# Engineering an Antibody Fv Against Immunity Protein 74

The target is Immunity protein 74 from Pseudomonadota, or possibly one domain of it.

Target sequence: MILDITRGHIKVKIGGKTVTLQGEMFFPGNDKMGFVLYRNSIKNWDEPNQDLPITPDEVDAIMDDIRNDFAKGGHTFAVE

Starting Fv, with each chain numbered sequentially: VH: QVQLQESGPGLVKPSQTLSLTCSFSGFSITEKGTNAGWIRQPSGKGLEWLAYIFRNDNTLYNPSLKSRLTISKDTSKNQVSLKITSVTAADTAVYFCAREYEDKIDYWGQGTLVTVSS VL: DIQMTQSTSSLSASVGDRVTITCRASQRITDLVAWYQQKPGKAVKLLIYYIDKLQSGVPSRFSGSGSGTDYTLTISSLQQEDFATYFCQQSYSVSVTFGQGTKLEIK

Predicted structure:
């Protein structure tokens, strides 16, 4: 579940844990947005779970959650 | 050393277009995660955000001023420019250029005073 | 649009005092609150970002806190060089807004 989207990050909650993912927001016009997520920013959960790594299956779940949410609004999502 | 330097006309007559340029050094305005923008401060007043320009040339404007603002960049010169059309005395302010990175404005220029007067 | 309100426009304090400056958002926001220092004749300086993160090179006497709609900047022991105007900022929406500023005057 996306909790927050800013010009520089997306905050997502999955399985009771929260993660803040770095990237860049864009405004292509017509009240749509684009976001480019930095793949190398996906490392650890936010506090209090910062000592736990994000597993590959959890990364996939996070990505799918974001892609599905963006698709509902007609927004663009990419990963670099 | 990261530096931002504003250049502006100093004095502009009412109804004219105000043009500002910011020169950046110590980083490239094409770097990932870097937004460049403008903020102004009328004398004795608070800060008012005007615009951002993004790495891909997308723009974001203060909604109350959007019809009069144009932000642009020249990547070959590492410069960002702002135009404000149809100026009035209300546009008299110190104008700052700024870098936003990771949702924070971590570098500001020193500002340039622009006065709108007959 | 989210307004940021600094209800105190001017505050007087002595060197060594603990000073707290407050900022209220017009709706609940999450972690995109920053604090800036403006001194006459100098570039504006970022102090605090993400509510409570200290910017590199900023003295540790500065701290930030808050949640929901209420946010604070604290100077734990006021120094002579802390005479300045302080602004809060939000970036939660697709636009940026600043508080009106609090001018800190040293007695």
């Amino acid at each position: 579940m996306i909790l927050d989207i800013t010009r520089g990050h997306i905050k997502v909650k999955i399985g009771g844990k929260t993660v803040t993912l770095q990237g860049e927001m864009f405004f292509p016009g017509n009240d749509k947005m684009g976001f480019v997520l930095y793949r190398n920013s996906i490392k650890n959960w936010d506090e209090p779970n910062q000592d736990l790594p994000i597993t590959p299956d959890e990364v996939d779940a996070i990505m799918d959650d974001i892609r599905n949410d963006f698709a509902k609004g007609g927004h663009t999502f990419a990963v670099e | 050393q990261v530096q931002l330097q504003e250049s502006g006309p100093g004095l502009v007559k009412p109804s004219q277009t105000l043009s500002l340029t910011c020169s950046f050094s110590g980083f490239s305005i094409t770097e990932k995660g870097t937004n460049a923008g403008w903020i102004r401060q009328p004398s004795g007043k608070g800060l008012e955000w005007l615009a951002y320009i993004f790495r891909n040339d997308n723009t974001l404007y203060n909604p109350s001023l959007k019809s009069r603002l144009t932000i642009s960049k020249d990547t070959s010169k590492n410069q960002v420019s702002l135009k404000i059309t149809s100026v009035t005395a209300a546009d008299t302010a110190v104008y700052f250029c700024a870098r936003e990175y990771e949702d924070k404005i971590d570098y500001w220029g020193q500002g340039t005073l622009v006065t709108v007067s007959s | 649009d989210i307004q940021m309100t600094q209800s105190t426009s001017s505050l007087s304090a002595s060197v060594g005092d603990r000073v707290t400056i407050t900022c209220r958002a017009s709706q609940r926001i999450t972690d995109l609150v920053a604090w800036y220092q403006q001194k006459p004749g100098k570039a504006v300086k970022l102090l605090i970002y993400y509510i409570d993160k200290l910017q590199s090179g900023v003295p540790s006497r500065f701290s930030g806190s808050g949640s929901g709609t209420d946010y604070t900047l604290t100077i734990s022991s006021l120094q002579q060089e802390d005479f300045a105007t302080y602004f809060c900022q939000q970036s939660y929406s697709v636009s940026v807004t600043f508080g009106q500023g609090t001018k800190l005057e040293i007695k």

None of these binders has been made or assayed, so every structure and outcome is a computed prediction.

## 1. Light V96D

Light Val96, in CDR-L3, only grazes target Arg7. Assessed with aspartate here, the binder is predicted to perform like the starting sequence, which remains the working design. Light Asp96 forms a salt bridge with target Arg7, but light Ser91 loses its hydrogen bond to that arginine. The gain and the loss may cancel.

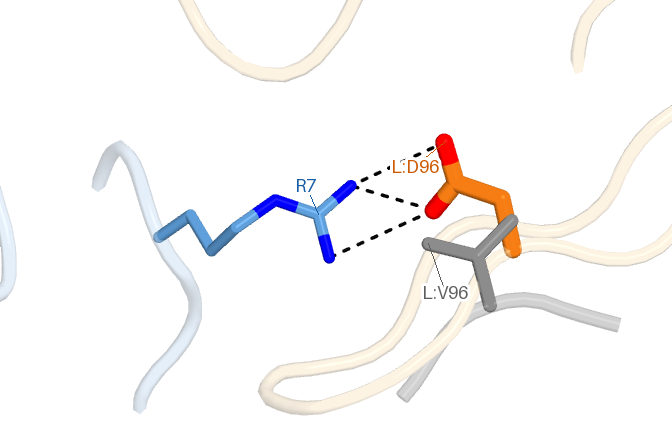
Light V96D beside target Arg7, with the old side chain in gray, the new one in orange and the target in blue. Only one of the repeated predictions is pictured each time, with dashes for its possible hydrogen bonds; the text follows the consensus of the predictions, so the two can differ.

## 2. Light V94D

Light Val94, also in CDR-L3, rests against target Phe27. In the prediction, a swap to aspartate seems not to matter for binding, and it is not kept. The aspartate finds no lasting partner, while light Tyr50 gains packing against target His9. Either the valine contributes little or the new contact compensates.

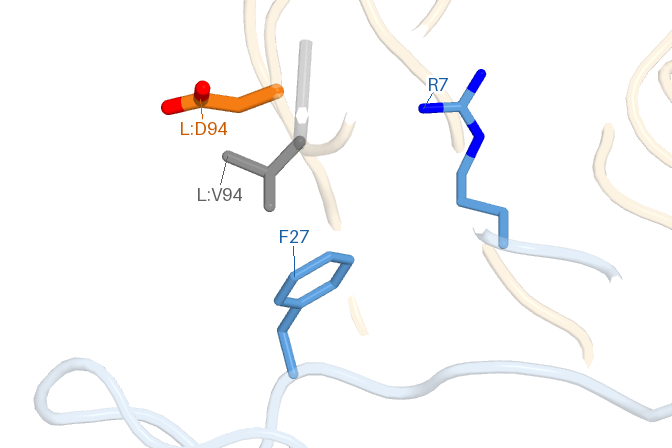
Light V94D with target Arg7 and Phe27.

## 3. Heavy N35G

Heavy Asn35, in CDR-H1, makes only glancing contact with target Arg7. Modelling suggests that glycine here may render the binder far less potent at binding than the working design. No reliable complex emerges, and asparagine stays. So slight a contact does not explain the loss; perhaps the side chain supports the surrounding loops, which glycine would leave more flexible.

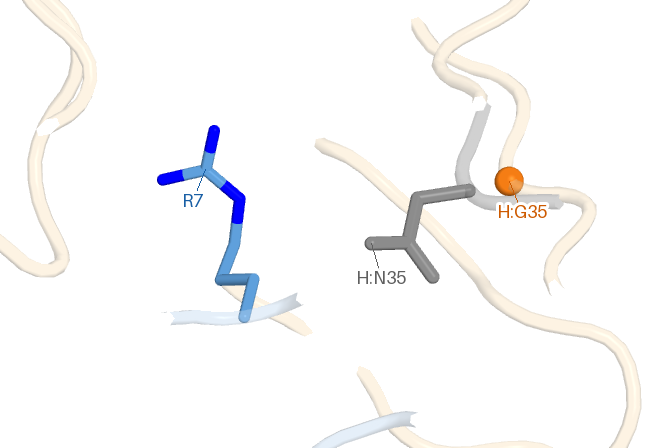
Heavy N35G with target Arg7.

## 4. Heavy R55K

Heavy Arg55, in CDR-H2, forms salt bridges with target Glu24 and Glu80. On the computed evidence, R55K is thought to leave the binder much less able to bind. The variant cannot be placed on the target with confidence and is dropped. Since lysine keeps the charge, geometry probably matters: arginine's broad guanidinium group can span neighbouring carboxylates more readily than lysine's amine.

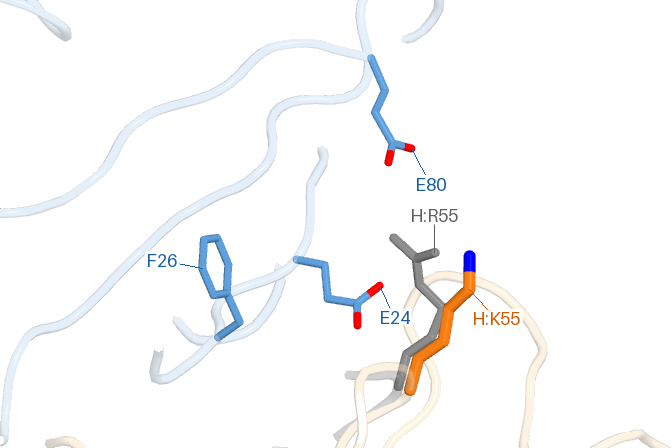
Heavy R55K with target Glu24, Phe26 and Glu80.

## 5. Heavy Y52F

Heavy Tyr52, in CDR-H2, lies against target Arg7. The Y52F variant, which lacks the hydroxyl, is predicted to bind about as well as the working design. Phenylalanine preserves the packing, although heavy Phe54 loses contact with target Phe26. The ring appears to be the useful part of this residue. With nothing gained, tyrosine is retained.

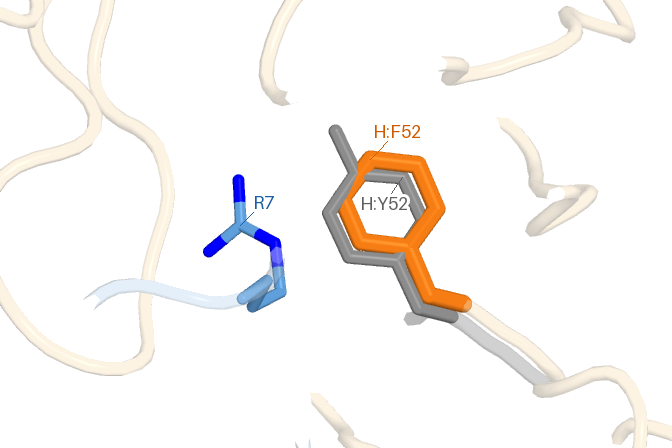
Heavy Y52F with target Arg7.

## 6. Light D31P

Light Asp31, in CDR-L1, forms a salt bridge with target Lys11 while sitting near the like charge of target Asp4. Assessed with proline here, the binder is predicted to fall far short of the working design. Its binding mode is uncertain, and the swap is discarded. Any relief from repulsion is probably outweighed by the lost salt bridge or by proline's constraint on the backbone.

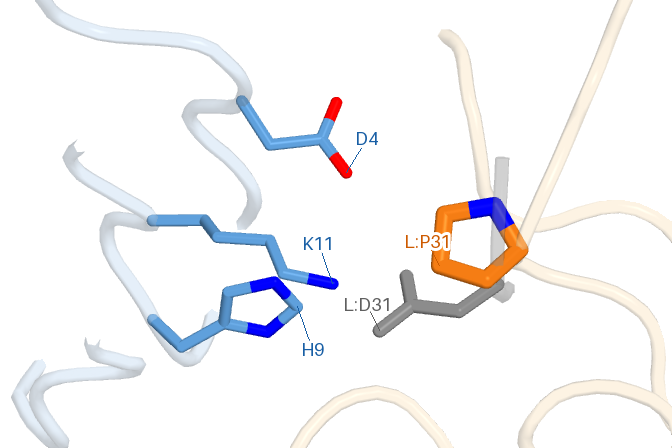
Light D31P with target Asp4, His9 and Lys11.

## 7. Heavy Y52R

Arginine now replaces heavy Tyr52, the CDR-H2 ring that contacts target Arg7. This swap seems to hurt predicted binding severely. It yields no dependable complex and is not adopted. Phenylalanine is tolerated here and arginine is not, which suggests that the target's arginine accepts an aromatic neighbour but resists another positive charge.

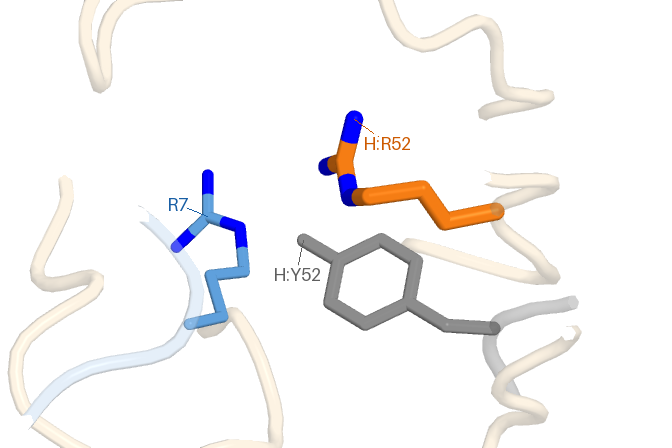
Heavy Y52R with target Arg7.

## 8. Heavy K32R + N58D + L60D

Heavy Lys32, in CDR-H1, touches target Tyr38 and pairs with target Glu80. In CDR-H2, heavy Asn58 contacts target Phe26 and Phe27 and hydrogen-bonds to the latter's backbone, while heavy Leu60 also leans on target Phe27. By prediction, K32R + N58D + L60D may render the binder less potent at binding than the working design.

No trustworthy structure results, and none of the swaps is kept. Placing carboxylates beside an aromatic patch could be costly, but this variant cannot assign the loss to any one change.

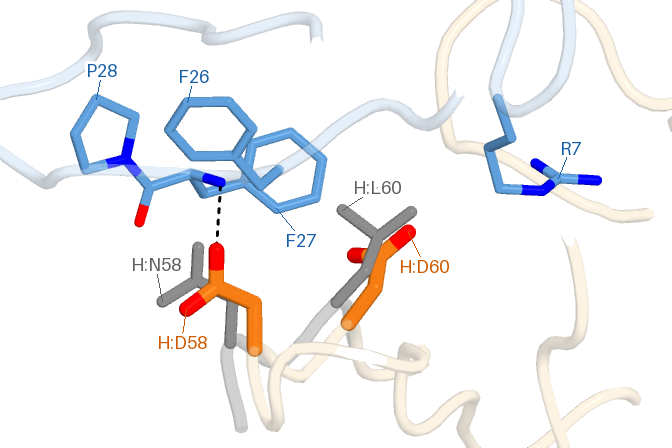
Heavy N58D + L60D with target Arg7, Phe26, Phe27 and Pro28.

## 9. Heavy E100Y

Heavy Glu100, in CDR-H3, makes a salt bridge with target Arg7. The E100Y swap is expected to leave the binder far less able to bind. The modelling settles on no convincing arrangement, so glutamate stays. Tyrosine removes the arginine's countercharge and adds bulk, and either could disrupt the site.

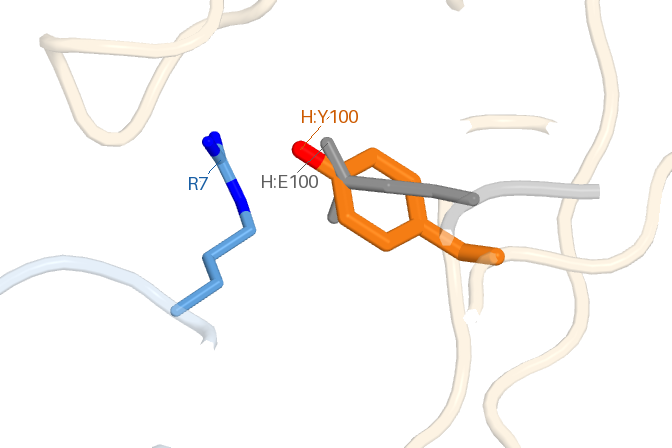
Heavy E100Y with target Arg7.

## 10. Heavy N58S

Heavy Asn58, in CDR-H2, touches target Phe26 and Phe27 and hydrogen-bonds to the backbone of the latter. The N58S variant is predicted to bind more avidly than the working design, and it takes over that role.

Serine keeps the hydrogen bond and packing with target Phe27 but gives up target Phe26. Elsewhere, heavy Arg55 settles against target Glu24, and the backbone of light Val94 gains a hydrogen bond to target Arg7. A smaller polar side chain may let the Fv seat more comfortably.

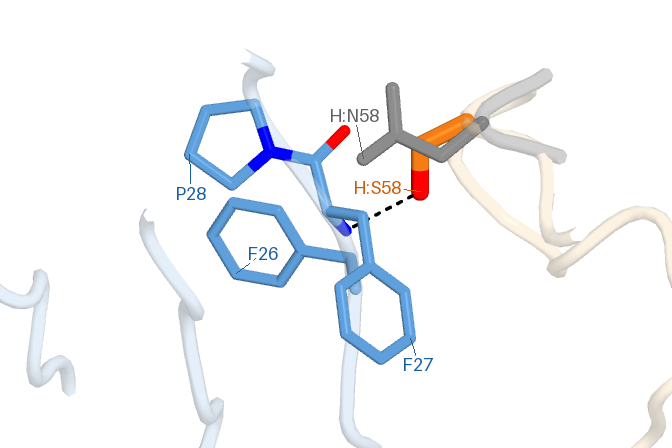
Heavy N58S with target Phe26, Phe27 and Pro28.

## 11. Heavy E102H

Heavy Glu102, in CDR-H3, just brushes target Gln22. Assessed with histidine here, the binder is computed to perform like the working design, which is left unchanged. The histidine meets target Tyr38, and heavy Asp103 picks up packing against target Gly8. These contacts apparently add little, suggesting that heavy position 102 is peripheral.

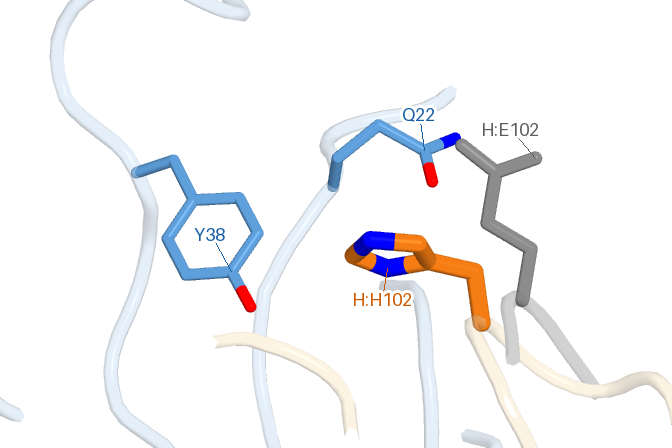
Heavy E102H with target Gln22 and Tyr38.

## 12. Light L32A

Light Leu32, in CDR-L1, sits against target Thr6 and His9. Trimming it to alanine seems to help predicted binding, and the swap joins the working design.

Alanine scarcely reaches target Thr6, but heavy Asp103 now packs against that threonine, and light Asp31 and Tyr50 both hydrogen-bond to target His9. The backbone bond from light Val94 to target Arg7 is lost. Leucine's bulk may have been keeping its polar neighbours from their partners.

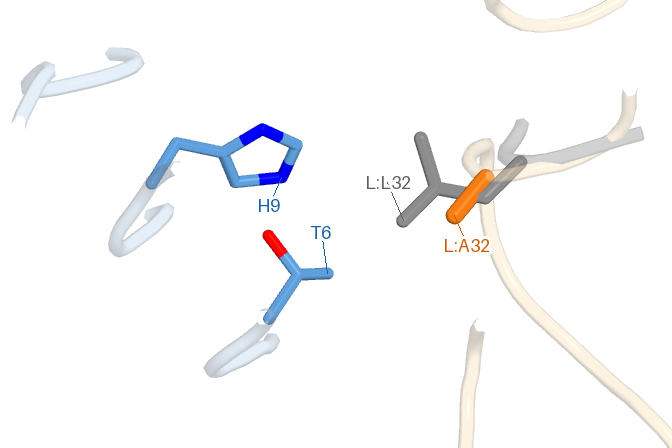
Light L32A with target Thr6 and His9.

## 13. Heavy D103F

Heavy Asp103, in CDR-H3, rests on target Thr6 and hydrogen-bonds to target Thr6 and His9 and to the backbone of target Arg7 and Gly8. According to the modelling, phenylalanine here may render the binder far less potent at binding, so aspartate is retained.

The ring lies against target Arg7 and Gly8 but cannot replace the hydrogen bonds, which is the likeliest cause of the loss. The wider interface also shifts. Heavy Gly33 loses its backbone bond to target Tyr38, and heavy Phe54 leaves target Arg7 to join heavy Arg55 against target Phe26.

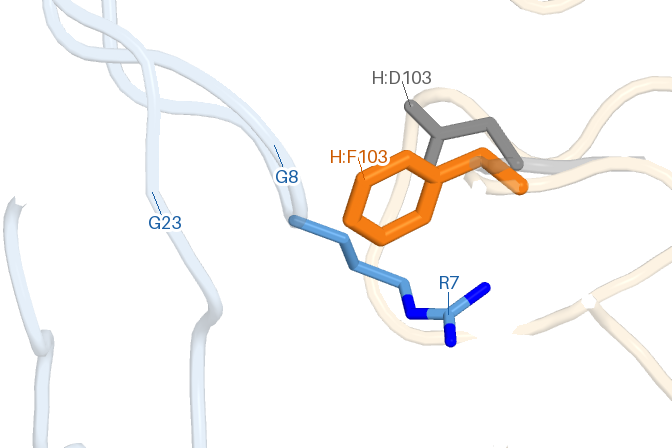
Heavy D103F with target Arg7, Gly8 and Gly23, the old binder overlaid on the new pose.

## 14. Heavy T30S + heavy A36P + light Y92D

Heavy Thr30 and Ala36, in CDR-H1, have no persistent contact with the target, whereas light Tyr92, in CDR-L3, touches target Asp4. Together, T30S + A36P + Y92D are predicted to leave the binder better able to bind, and all three are carried forward.

Heavy Ser30 and Pro36 likewise find no steady partner. Light Asp92 puts a like charge near target Asp4, and light Thr30 gains packing against target Lys11. These contacts do not readily explain the improvement, and no single swap can be credited.

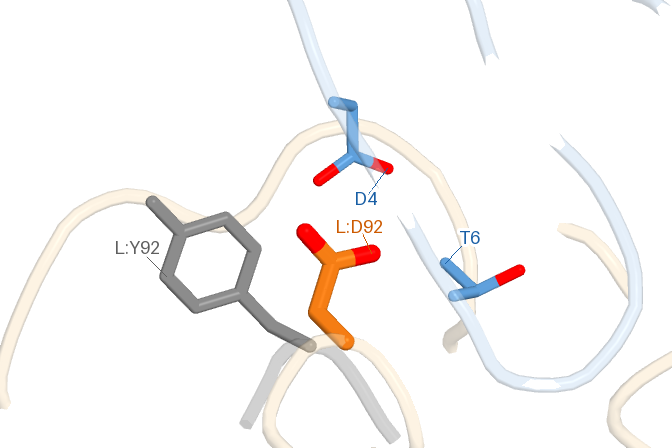
Light Y92D with target Asp4 and Thr6.

## 15. Light S91E

Light Ser91, in CDR-L3, hydrogen-bonds to target Arg7. The S91E variant is expected to bind less avidly than the working design and is set aside.

Glutamate forms a salt bridge with target Arg7, the backbone of light Asp92 bonds to the same arginine, and light Ser93 reaches target Met25. These apparent gains do not account for the result. Because heavy Glu100 already pairs with the arginine, burying another long acidic side chain may cost more than it returns.

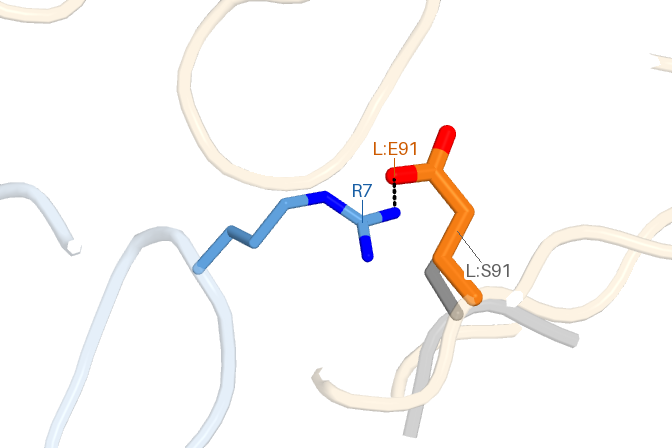
Light S91E with target Arg7.

## 16. Heavy K32R

Heavy Lys32, in CDR-H1, lies along target Tyr38 and forms a salt bridge with target Glu80. Assessed with K32R alone, the binder is predicted to match the working design, and lysine stays. Arginine keeps the tyrosine contact without the salt bridge, so that bridge may be dispensable. This points toward the aspartates as the trouble in variant 8, although the surrounding sequence has since changed.

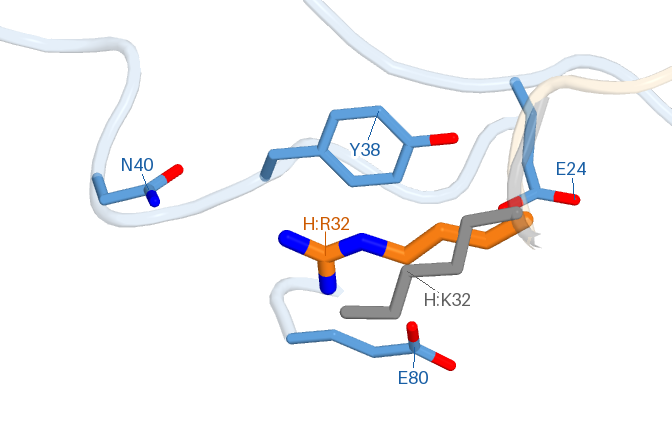
Heavy K32R with target Glu24, Tyr38, Asn40 and Glu80.

## 17. Light S93L

Light Ser93, in CDR-L3, hydrogen-bonds through its backbone to target Arg7. A swap to leucine seems not to matter for predicted binding and is not taken up. Leucine preserves that bond and adds packing against target Ile5, Thr6, Met25 and Met33. Among other shifts, heavy Glu100 loses its packing against target Arg7, as does light Thr30 against target Lys11. The new hydrophobic contact may be offset by a looser fit elsewhere.

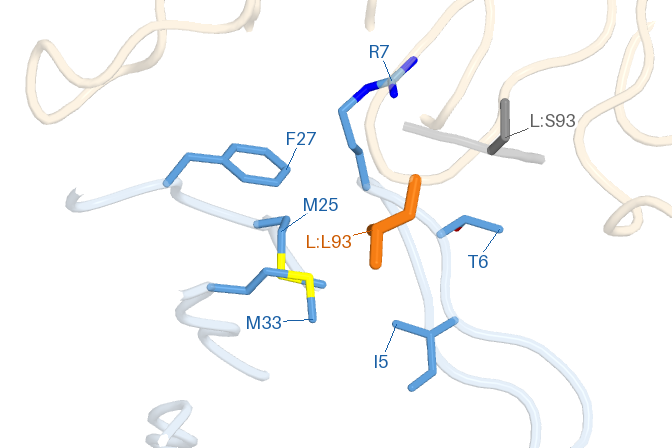
Light S93L with target Ile5, Thr6, Arg7, Met25, Phe27 and Met33.

## 18. Heavy S58I + heavy D103Q + light S91E

Each residue replaced here makes hydrogen bonds: heavy Ser58 in CDR-H2 to the backbone of target Phe27, heavy Asp103 in CDR-H3 to the target loop from Thr6 to Gly8, and light Ser91 in CDR-L3 to target Arg7. The S58I + D103Q + S91E variant is predicted to bind far less avidly than the working design.

It has no credible bound structure and is discarded. Light S91E is already unfavorable alone, isoleucine lacks serine's hydroxyl, and glutamine changes both the reach and the charge of aspartate. Each could contribute, but their shares cannot be separated.

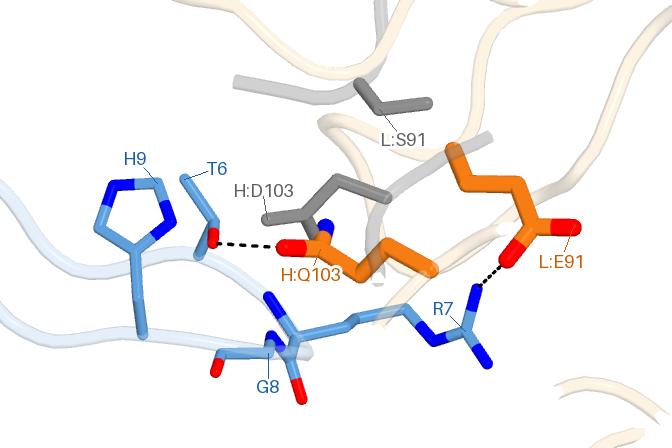
Heavy D103Q + light S91E with target Thr6, Arg7, Gly8 and His9.

## The final design and what the target favors

The best design overall is variant 14, which carries heavy T30S + A36P + N58S and light L32A + Y92D. It is predicted to bind far better than the starting Fv.

Final sequence: VH: QVQLQESGPGLVKPSQTLSLTCSFSGFSISEKGTNPGWIRQPSGKGLEWLAYIFRNDSTLYNPSLKSRLTISKDTSKNQVSLKITSVTAADTAVYFCAREYEDKIDYWGQGTLVTVSS VL: DIQMTQSTSSLSASVGDRVTITCRASQRITDAVAWYQQKPGKAVKLLIYYIDKLQSGVPSRFSGSGSGTDYTLTISSLQQEDFATYFCQQSDSVSVTFGQGTKLEIK

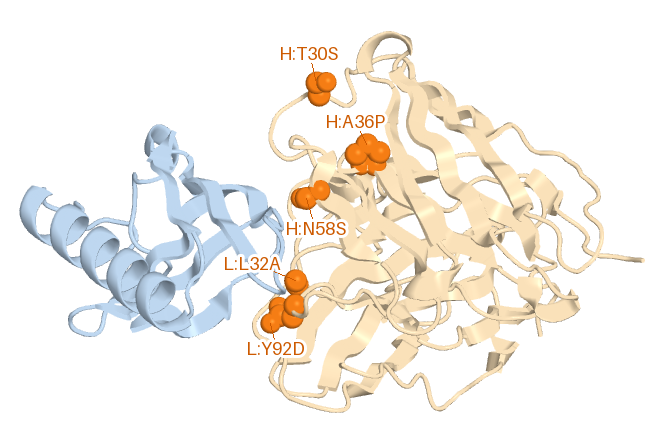
The whole final complex, with the target in pale blue, the binder in pale orange and side chains that differ from the start as orange spheres.

The predictions favor a binder built around target Arg7 and its loop. Heavy Glu100 supplies the countercharge, heavy Phe54 and either tyrosine or phenylalanine at heavy position 52 supply aromatic packing, and heavy Asp103 and light Ser91 supply hydrogen bonds from short side chains.

Around this centre, they favor arginine at heavy position 55 for target Glu24 and Glu80, and aspartate at light position 31 for target Lys11. Small residues do well at heavy position 58, where serine bonds to the backbone of target Phe27, and at light position 32, where alanine appears to open access to target His9.

The predictions argue against positive charge at heavy position 52, lysine at heavy position 55, aromatic replacements for heavy Glu100 or Asp103, glycine at heavy position 35 and proline at light position 31. More tentatively, they discourage acids at heavy positions 58 and 60, beside the target's phenylalanines. Extra acids around target Arg7 and extra packing from heavy position 102 or light position 93 bring no predicted gain, so the favored approach is to preserve the existing polar contacts and give them room to form.